# Nanobody variants against a DUF4249 family protein

The target is a DUF4249 family protein from Flavobacteriaceae, possibly a single domain of it.

Target sequence: MLKKITAMKRVLLILLAPLLMATQCEDDFVDSGFETTYLIQNDTNDDLFLLENGQFTTIVARTLVPIASDLNPDTEPIRPSQTVALTHIKLYRSQGGDFILVYQQDPINDESWDFEEPESNRFEYTLTITDTVIDGG

Starting nanobody, numbered sequentially rather than by an antibody scheme: QVQLQESGGGLVQAGGSLRLSCAASGNIFSLFVMGWYRQAPGKEREFVAAINIFGKTVYADSVKGRFTISRDNAKNTVYLQMNSLKPEDTAVYYCASHSGRYWGQGTQVTVSS

The predicted pose of the binder on its target:
Amino acid sequence: MLKKITAMKRVLLILLAPLLMATQCEDDFVDSGFETTYLIQNDTNDDLFLLENGQFTTIVARTLVPIASDLNPDTEPIRPSQTVALTHIKLYRSQGGDFILVYQQDPINDESWDFEEPESNRFEYTLTITDTVIDGG
Amino acid sequence: QVQLQESGGGLVQAGGSLRLSCAASGNIFSLFVMGWYRQAPGKEREFVAAINIFGKTVYADSVKGRFTISRDNAKNTVYLQMNSLKPEDTAVYYCASHSGRYWGQGTQVTVSS
């Protein structure tokens, strides 16, 4: 009786193990730490130059450029004002060989950013810059 | 433009250790999360570990306590220290940057029983 019970447990565990492994593989993709990405959509006719840590990143006219990212260990997005990856936004335009500040956020304003979740547990916040924003200043 | 190159893979016996490296080229490595993923034959790519710009880390449950991700921003390099390796860790390991917009070519890790 004891050997028969032990054999039944072993057979049951073997039959369940493949199902659990397949389920855990699917759950591992869902359970991973999740990235929040911060992007600038340049909806202007000018290249813009993001100043961060003393260096410029070019955001070509009419393009979408990721500028930073952070981790969310709790499967929730990290708002732009809450990430360690951003402290401010300073965007410049090149004119006559000079760089001219045309936009800034200091402090970061979460309401200016549009949120998306393009894939499960991958989060995006996009700041869209238009000609009205930089010319209307 | 970011380019990623993994190295340090190889054949190791179960219980052994291996250290993977990922060298990144590009202007803004220090502003992005870096991650390690792996893909075993016939399986989907799965998350292993990630690290943010200040060293905060996240691990898949299957590797917690055995694997350690770290980064050296001055060298534009991220590392994966893999200890207590199991045959189930056998896979091609990939480095990723810019929210998965850039992937390396991968490095094979094979753990024999």
């Amino acid at each position: 009786m004891l050997k028969k019970i032990t054999a039944m447990k072993r057979v049951l565990l073997i039959l369940l193990a493949p199902l659990l492994m397949a389920t855990q593989c699917e759950d591992d993709f869902v359970d991973s730490g999740f990235e929040t990405t911060y992007l600038i959509q340049n909806d202007t006719n000018d290249d813009l130059f993001l100043l961060e840590n003393g260096q410029f990143t070019t955001i070509v006219a009419r393009t979408l450029v990721p500028i930073a990212s952070d981790l969310n260990p709790d499967t929730e997005p990290i708002r732009p004002s809450q990430t360690v990856a951003l402290t401010h936004i300073k965007l410049y335009r090149s004119q006559g060989g000079d760089f001219i500040l045309v936009y800034q956020q200091d402090p970061i304003n979460d309401e200016s950013w549009d949120f998306e979740e393009p894939e499960s547990n991958r989060f995006e916040y996009t700041l869209t810059i238009t000609d009205t924003v930089i010319d209307g200043g | 433009q970011v380019q990623l190159q993994e190295s340090g893979g190889g054949l190791v016996q179960a219980g052994g250790s291996l250290r993977l490296s990922c060298a990144a080229s590009g202007n803004i490595f220090s502003l992005f999360v870096m991650g390690w993923y792996r893909q075993a034959p016939g399986k989907e790519r799965e998350f292993v570990a990630a690290i943010n710009i200040f060293g905060k880390t996240v691990y898949a449950d299957s590797v917690k306590g055995r694997f350690t991700i770290s980064r050296d921003n001055a060298k534009n390099t991220v590392y994966l220290q893999m200890n207590s390796l199991k045959p189930e860790d056998t896979a091609v390991y990939y480095c990723a940057s810019h929210s998965g917009r850039y992937w390396g070519q991968g490095t094979q890790v094979t753990v024999s029983s």

Nothing here was measured in the laboratory: all structures and effects on binding are computed predictions.

## 1. I28T

The CDR1 mutation I28T is predicted to impair binding. I28 only grazes target T57 and P66, and threonine makes no lasting contact. The nanobody also moves, so that its L31 loses contact with target E52 and A68 and its backbone hydrogen bond to S69. The cost may therefore be indirect, with I28 helping to position the loop. The starting design remains the parent.

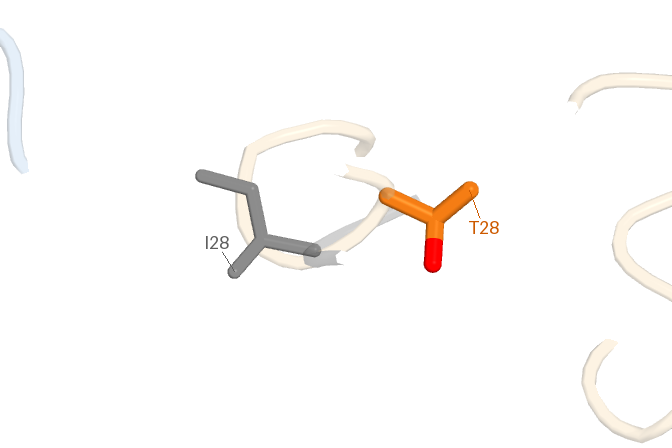
I28T, with the old binder overlaid on the new pose, the old side chain gray and the new one orange; target residues, blue in these close-ups, are too distant to appear. Throughout, dashed lines are the polar contacts of just the one model drawn; the text follows the consensus of the predictions, so the two can differ.

## 2. N52R

N52R, in CDR2, scores far below the parent. N52 donates or accepts a hydrogen bond with target D70 and rests against L71. The variant yields no reliable pose, so its contacts are unknown. Although arginine could in principle pair with an aspartate, it is plausibly too long for this site. Asparagine stays.

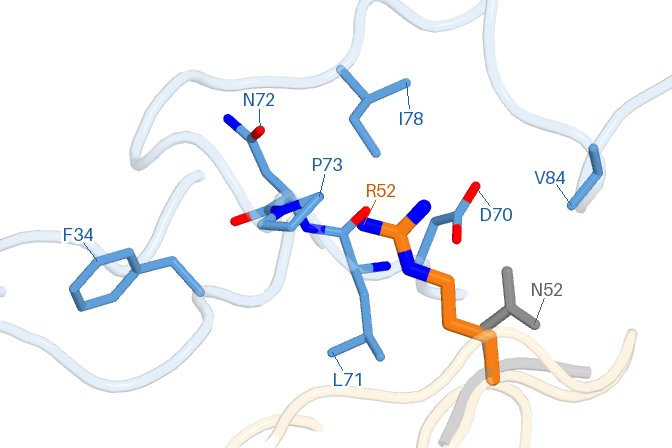
N52R overlaid on the parent's pose, with target F34, D70, L71, N72, P73, I78 and V84.

## 3. L31K

L31K, in CDR1, is predicted to improve binding. Leucine lies against target E52 and A68, offering nothing to the glutamate's charge. In a somewhat altered pose, lysine forms a salt bridge with E52 and a hydrogen bond to the backbone of target A85, while preserving the A68 contact and the main-chain bond to S69. It probably suits the site because its hydrocarbon stem can pack as leucine does while its charged tip reaches polar partners. This variant becomes the parent.

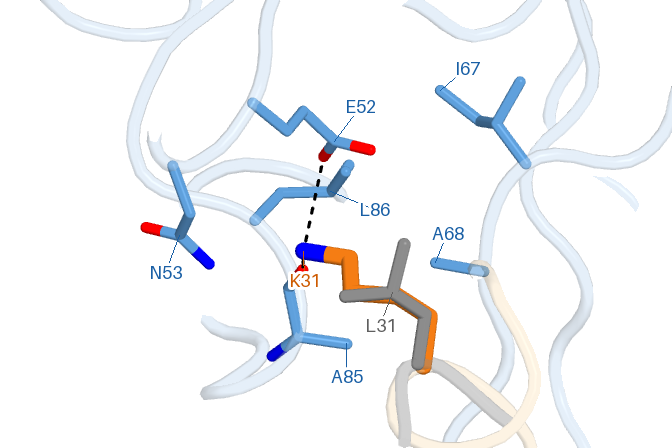
L31K, with target E52, N53, I67, A68, A85 and L86.

## 4. R101T

With R101T in CDR3, the design ranks about level with the parent. R101 forms a salt bridge with target E124, whereas threonine has no persistent partner and the nanobody sits differently. That bridge seems to contribute little, as is common for ion pairs exposed to water. The mutation is not carried forward.

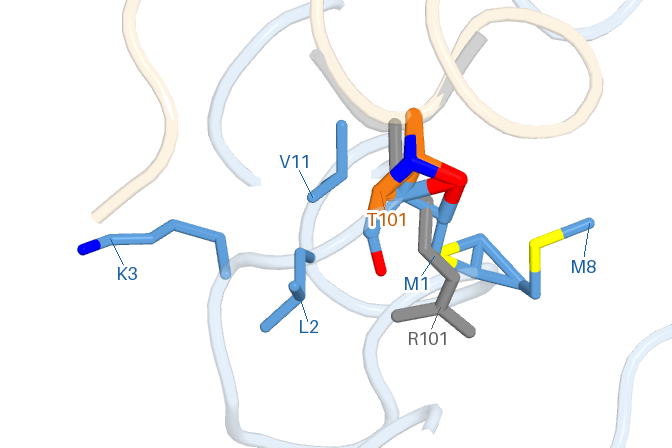
R101T, with the old binder overlaid on the new pose and target M1, L2, K3, M8 and V11 drawn.

## 5. F32Y

The CDR1 mutation F32Y is predicted to destabilize the complex severely. F32 lies along the target strand formed by P66, I67, A68 and S69. Tyrosine adds only a hydroxyl, yet the variant cannot be placed with confidence. This suggests a closely fitted site with little room for an addition to the ring, though no contacts are available to confirm it. The parent is unchanged.

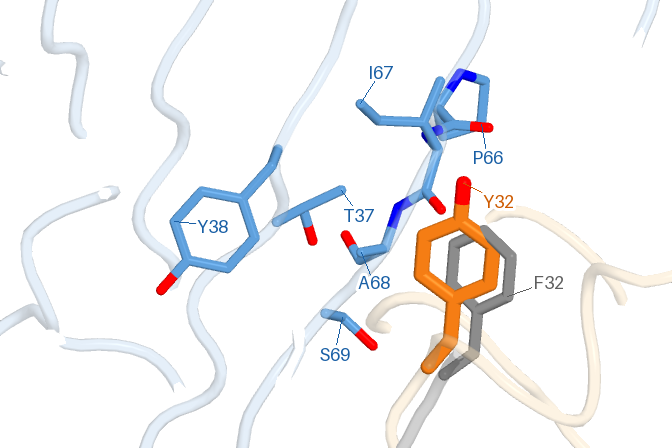
F32Y overlaid on the parent's pose, with target T37, Y38, P66, I67, A68 and S69.

## 6. T57R

T57R, in CDR2, ranks lower than the parent and is set aside. The binder's T57 just brushes target L71, and arginine finds no regular partner. As the nanobody repositions, its framework residues Y37 and R45 meet target V30, its F47 meets target F34, and its E44 leaves the like-charged target D27. These changes look harmless or favorable, so the contacts do not explain the result.

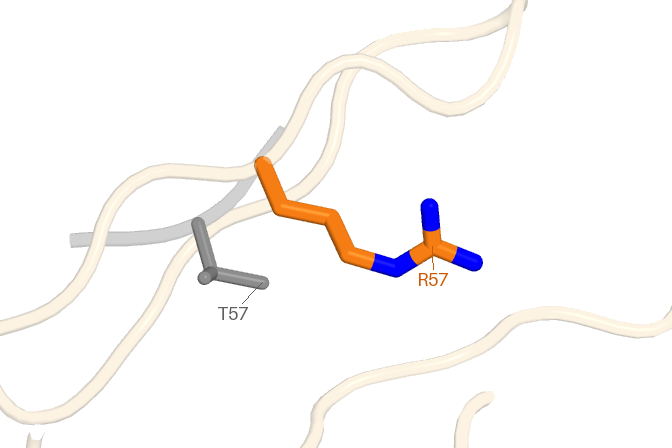
T57R, with no target residue near enough to be drawn.

## 7. G100R

G100R, in CDR3, is expected to help binding. Glycine makes only marginal contact with target R122. Arginine reaches target F29 and R122 and forms a salt bridge with E119, while the binder's E44 no longer sits near target D27. The added surface and ion pair may outweigh the repulsion from bringing a positive charge close to R122. The new parent carries L31K and G100R.

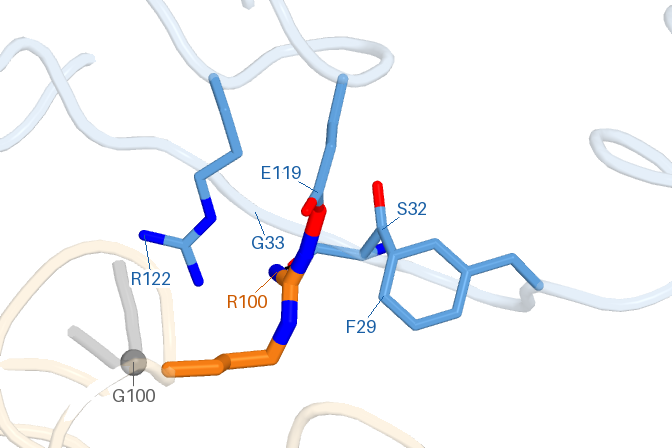
G100R, with target F29, S32, G33, E119 and R122.

## 8. F54G

The CDR2 mutation F54G scores above the parent. F54 leans on target V84, which glycine scarcely reaches. The binding geometry changes and other contacts disappear: binder E44 with target D28, binder R100 with target F29, and the backbone hydrogen bond from binder S99 to target E35. These losses do not account for a gain. One possibility is that glycine lets the loop turn more easily or removes an obstructive ring. F54G joins L31K and G100R in the parent.

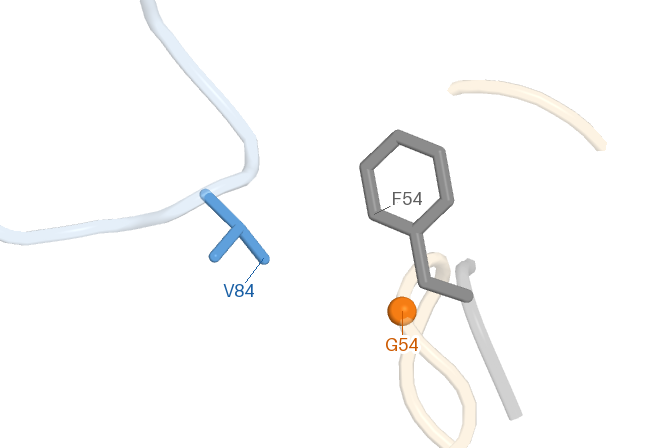
F54G, with target V84.

## 9. F32V

F32V is predicted to impair binding sharply. Phenylalanine spans target P66, I67 and A68, but the short, branched valine reaches only A68. The nanobody reorients, separating its F47 from target F34 and loosening the packing of its S99 against target T37. New hydrogen bonds, from binder N27, Y37 and F47 to target F56, R122 and V30 respectively, do not compensate. Coverage of the strand appears to matter, and F32 is retained.

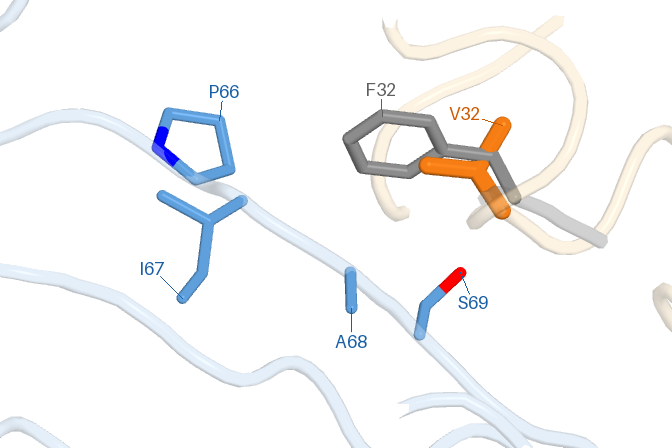
F32V, with target P66, I67, A68 and S69.

## 10. F32W

F32W also ranks far lower than the parent. Tryptophan touches the same target residues as phenylalanine, P66, I67 and A68, but the nanobody is displaced. Binder V58 loses target F34, S99 no longer presses against target T37, and R100 approaches the like-charged target R122. The larger ring may fit only at the expense of contacts elsewhere, so aromatic character alone seems insufficient. The parent stands.

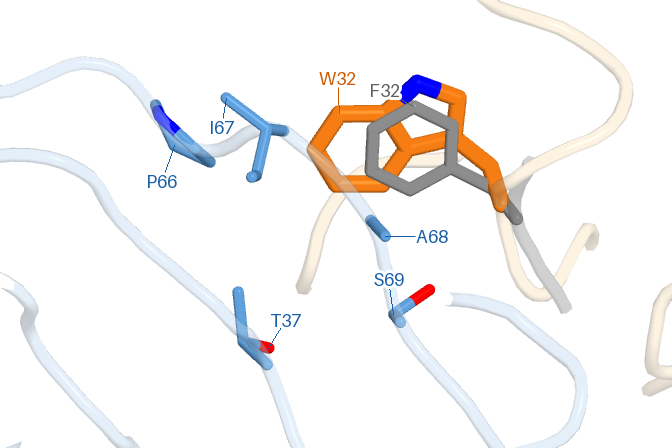
F32W, with target T37, P66, I67, A68 and S69.

## 11. K56R

K56R, in CDR2, is predicted to leave binding essentially unchanged. Lysine rests against target P73. Arginine keeps that contact, adds one with L71 and donates a hydrogen bond to the L71 backbone. Either long, basic side chain seems adequate here, perhaps because the extra bond merely replaces one with water. The parent keeps lysine.

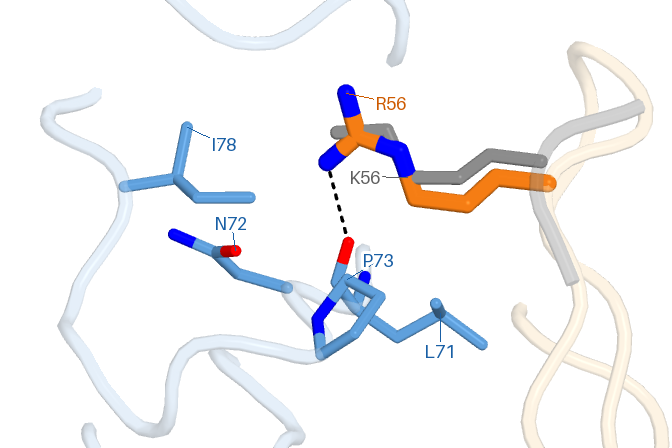
K56R, with target L71, N72, P73 and I78.

## 12. A50V

The CDR2 mutation A50V is expected to hurt binding. Both side chains contact target L71, but with valine the nanobody settles differently: its F47 and V58 lose target F34, and its S99 loses its packing against target T37. Binder R100 picks up target F29 and a salt bridge with E119, though it also nears R122. The extra methyl groups probably act as a wedge where alanine already fills the space. The mutation is dropped.

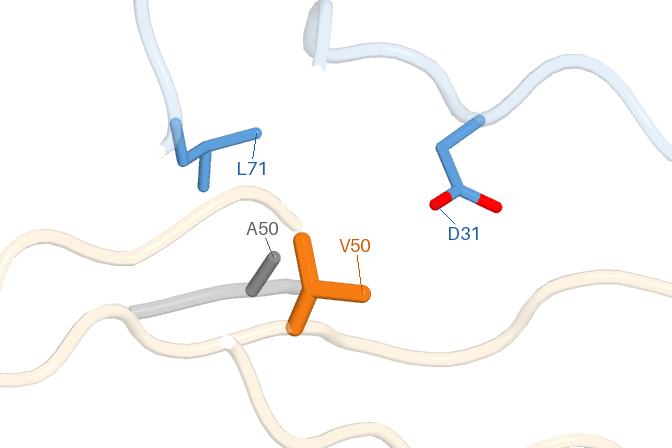
A50V, with target D31 and L71.

## 13. K31I

K31I scores below the parent. Isoleucine contacts target I67 and A68 and preserves the main-chain bond to S69, but it gives up lysine's salt bridge with E52 and hydrogen bond to the A85 backbone. In the adjusted pose, binder R101 pairs with target E124 and R100 moves near target R122. Lysine has now outranked both leucine and isoleucine, supporting the inference that its charged tip is the useful feature. It remains in place.

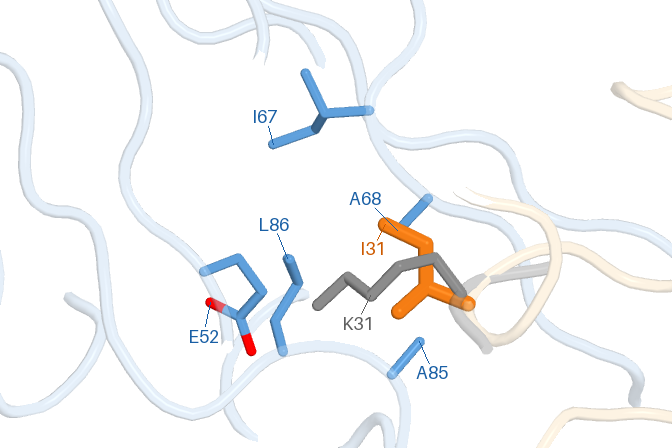
K31I, with target E52, I67, A68, A85 and L86.

## 14. V33T

V33T, in CDR1, is predicted to destabilize the complex. Valine nestles among target E35, S69, D70 and L71. Threonine keeps the backbone hydrogen bond to S69 and adds a bond to the L71 backbone, but packs only against L71. As the nanobody moves, its F47 loses target F34, and its S99 trades packing against target T37 for a backbone bond to E35. The two side chains are similar in shape, so the loss suggests that this enclosed position prefers a methyl to a hydroxyl. Valine is kept.

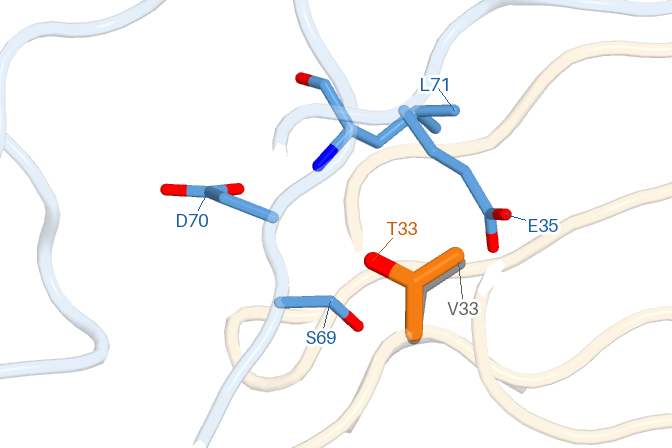
V33T, with target E35, S69, D70 and L71.

## 15. F32L

F32L falls far below the parent in the ranking. Leucine, like valine, holds on to target A68 but loses P66 and I67. The interface rearranges: binder V33, F47 and I53 part from target E35, F34 and V84 respectively, while binder I28 meets target I67 and H98 engages target S32 and E35. A sizeable hydrophobic side chain apparently cannot stand in for the flat phenyl ring, and the mutation is discarded.

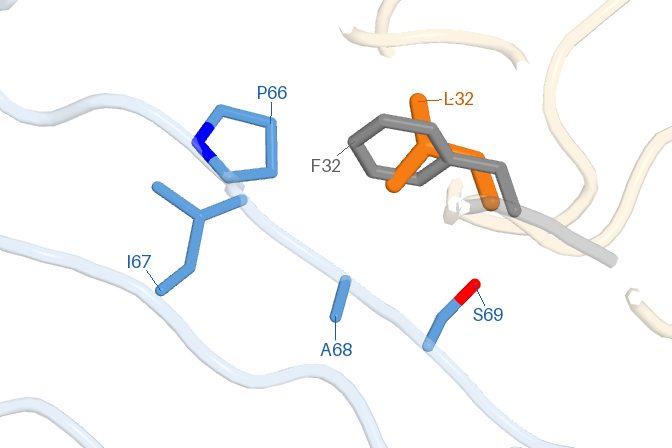
F32L, with target P66, I67, A68 and S69.

## 16. F32R

For F32R, binding is predicted to be strongly impaired. Arginine hydrogen-bonds to the backbone of target P66 and touches I67, but loses phenylalanine's packing against P66 and A68. The nanobody shifts, and its S99 gains a backbone bond to target E35. These polar contacts seem a poor exchange for a ring fitted to a largely nonpolar patch. F32 again stays.

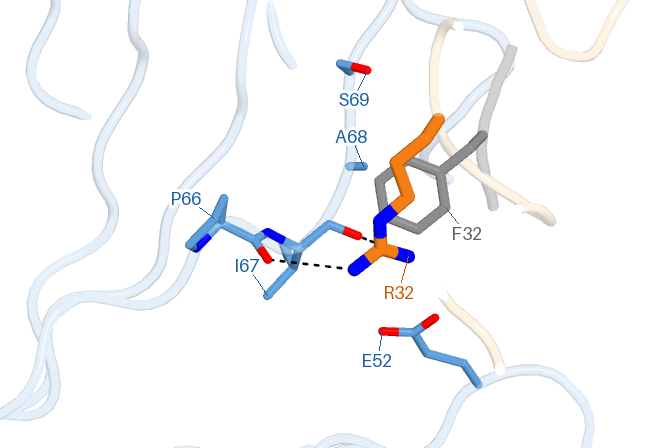
F32R, with target E52, P66, I67, A68 and S69.

## 17. I53V

The CDR2 mutation I53V scores about the same as the parent. Valine maintains isoleucine's contacts with target V84 and A85, although binder S99 loses its packing against target T37. The extra carbon of isoleucine appears dispensable on this target loop. The mutation is not adopted.

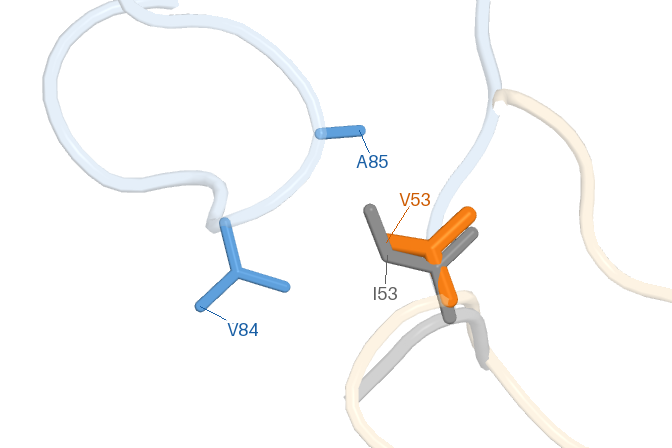
I53V, with target V84 and A85.

## The best design and what the target favors

The best design is variant 8, which combines L31K, F54G and G100R. It ranks far higher than the starting nanobody, and its interface is predicted with confidence.

Final sequence: QVQLQESGGGLVQAGGSLRLSCAASGNIFSKFVMGWYRQAPGKEREFVAAINIGGKTVYADSVKGRFTISRDNAKNTVYLQMNSLKPEDTAVYYCASHSRRYWGQGTQVTVSS

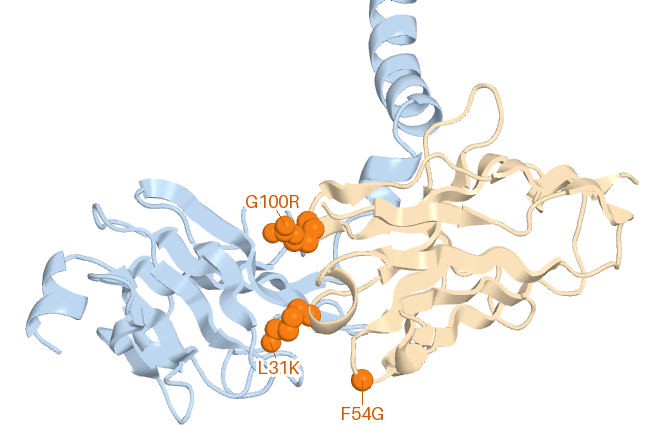
The whole final complex, with the target pale blue, the binder pale orange and the side chains that differ from the start as orange spheres.

The predictions favor a binder whose CDR1 lies along the target strand from P66 to L71, with backbone hydrogen bonds from positions 31 and 33 to target S69. Position 31 does best with lysine, which reaches target E52 and the A85 backbone. Position 32 needs phenylalanine over target P66, I67 and A68, since every smaller, larger or more polar replacement tried scores far below it. Position 33 prefers nonpolar valine to threonine.

In CDR2, the predictions favor a small alanine at 50 against target L71 and asparagine at 52 for target D70. Position 53 accepts isoleucine or valine against target V84 and A85, and position 56 accepts lysine or arginine beside target P73. Glycine is preferred to phenylalanine at 54, for reasons the contacts leave open. Binder F47 and V58 cover target F34, and several lower-ranking variants lose one or both of these contacts.

In CDR3, S99 hydrogen-bonds to target E35 and T37, and H98 rests against target R122. Arginine is favored over glycine at 100, although its contacts do not persist in the final model, and R101 seems to matter little.

The changes to avoid are replacing F32, adding bulk at 50 or 52, removing the charge at 31, and introducing threonine at 28 or 33 or arginine at 57. On this target, an extra hydrogen bond or salt bridge is not expected to help if it comes at the cost of the close fit along the strand.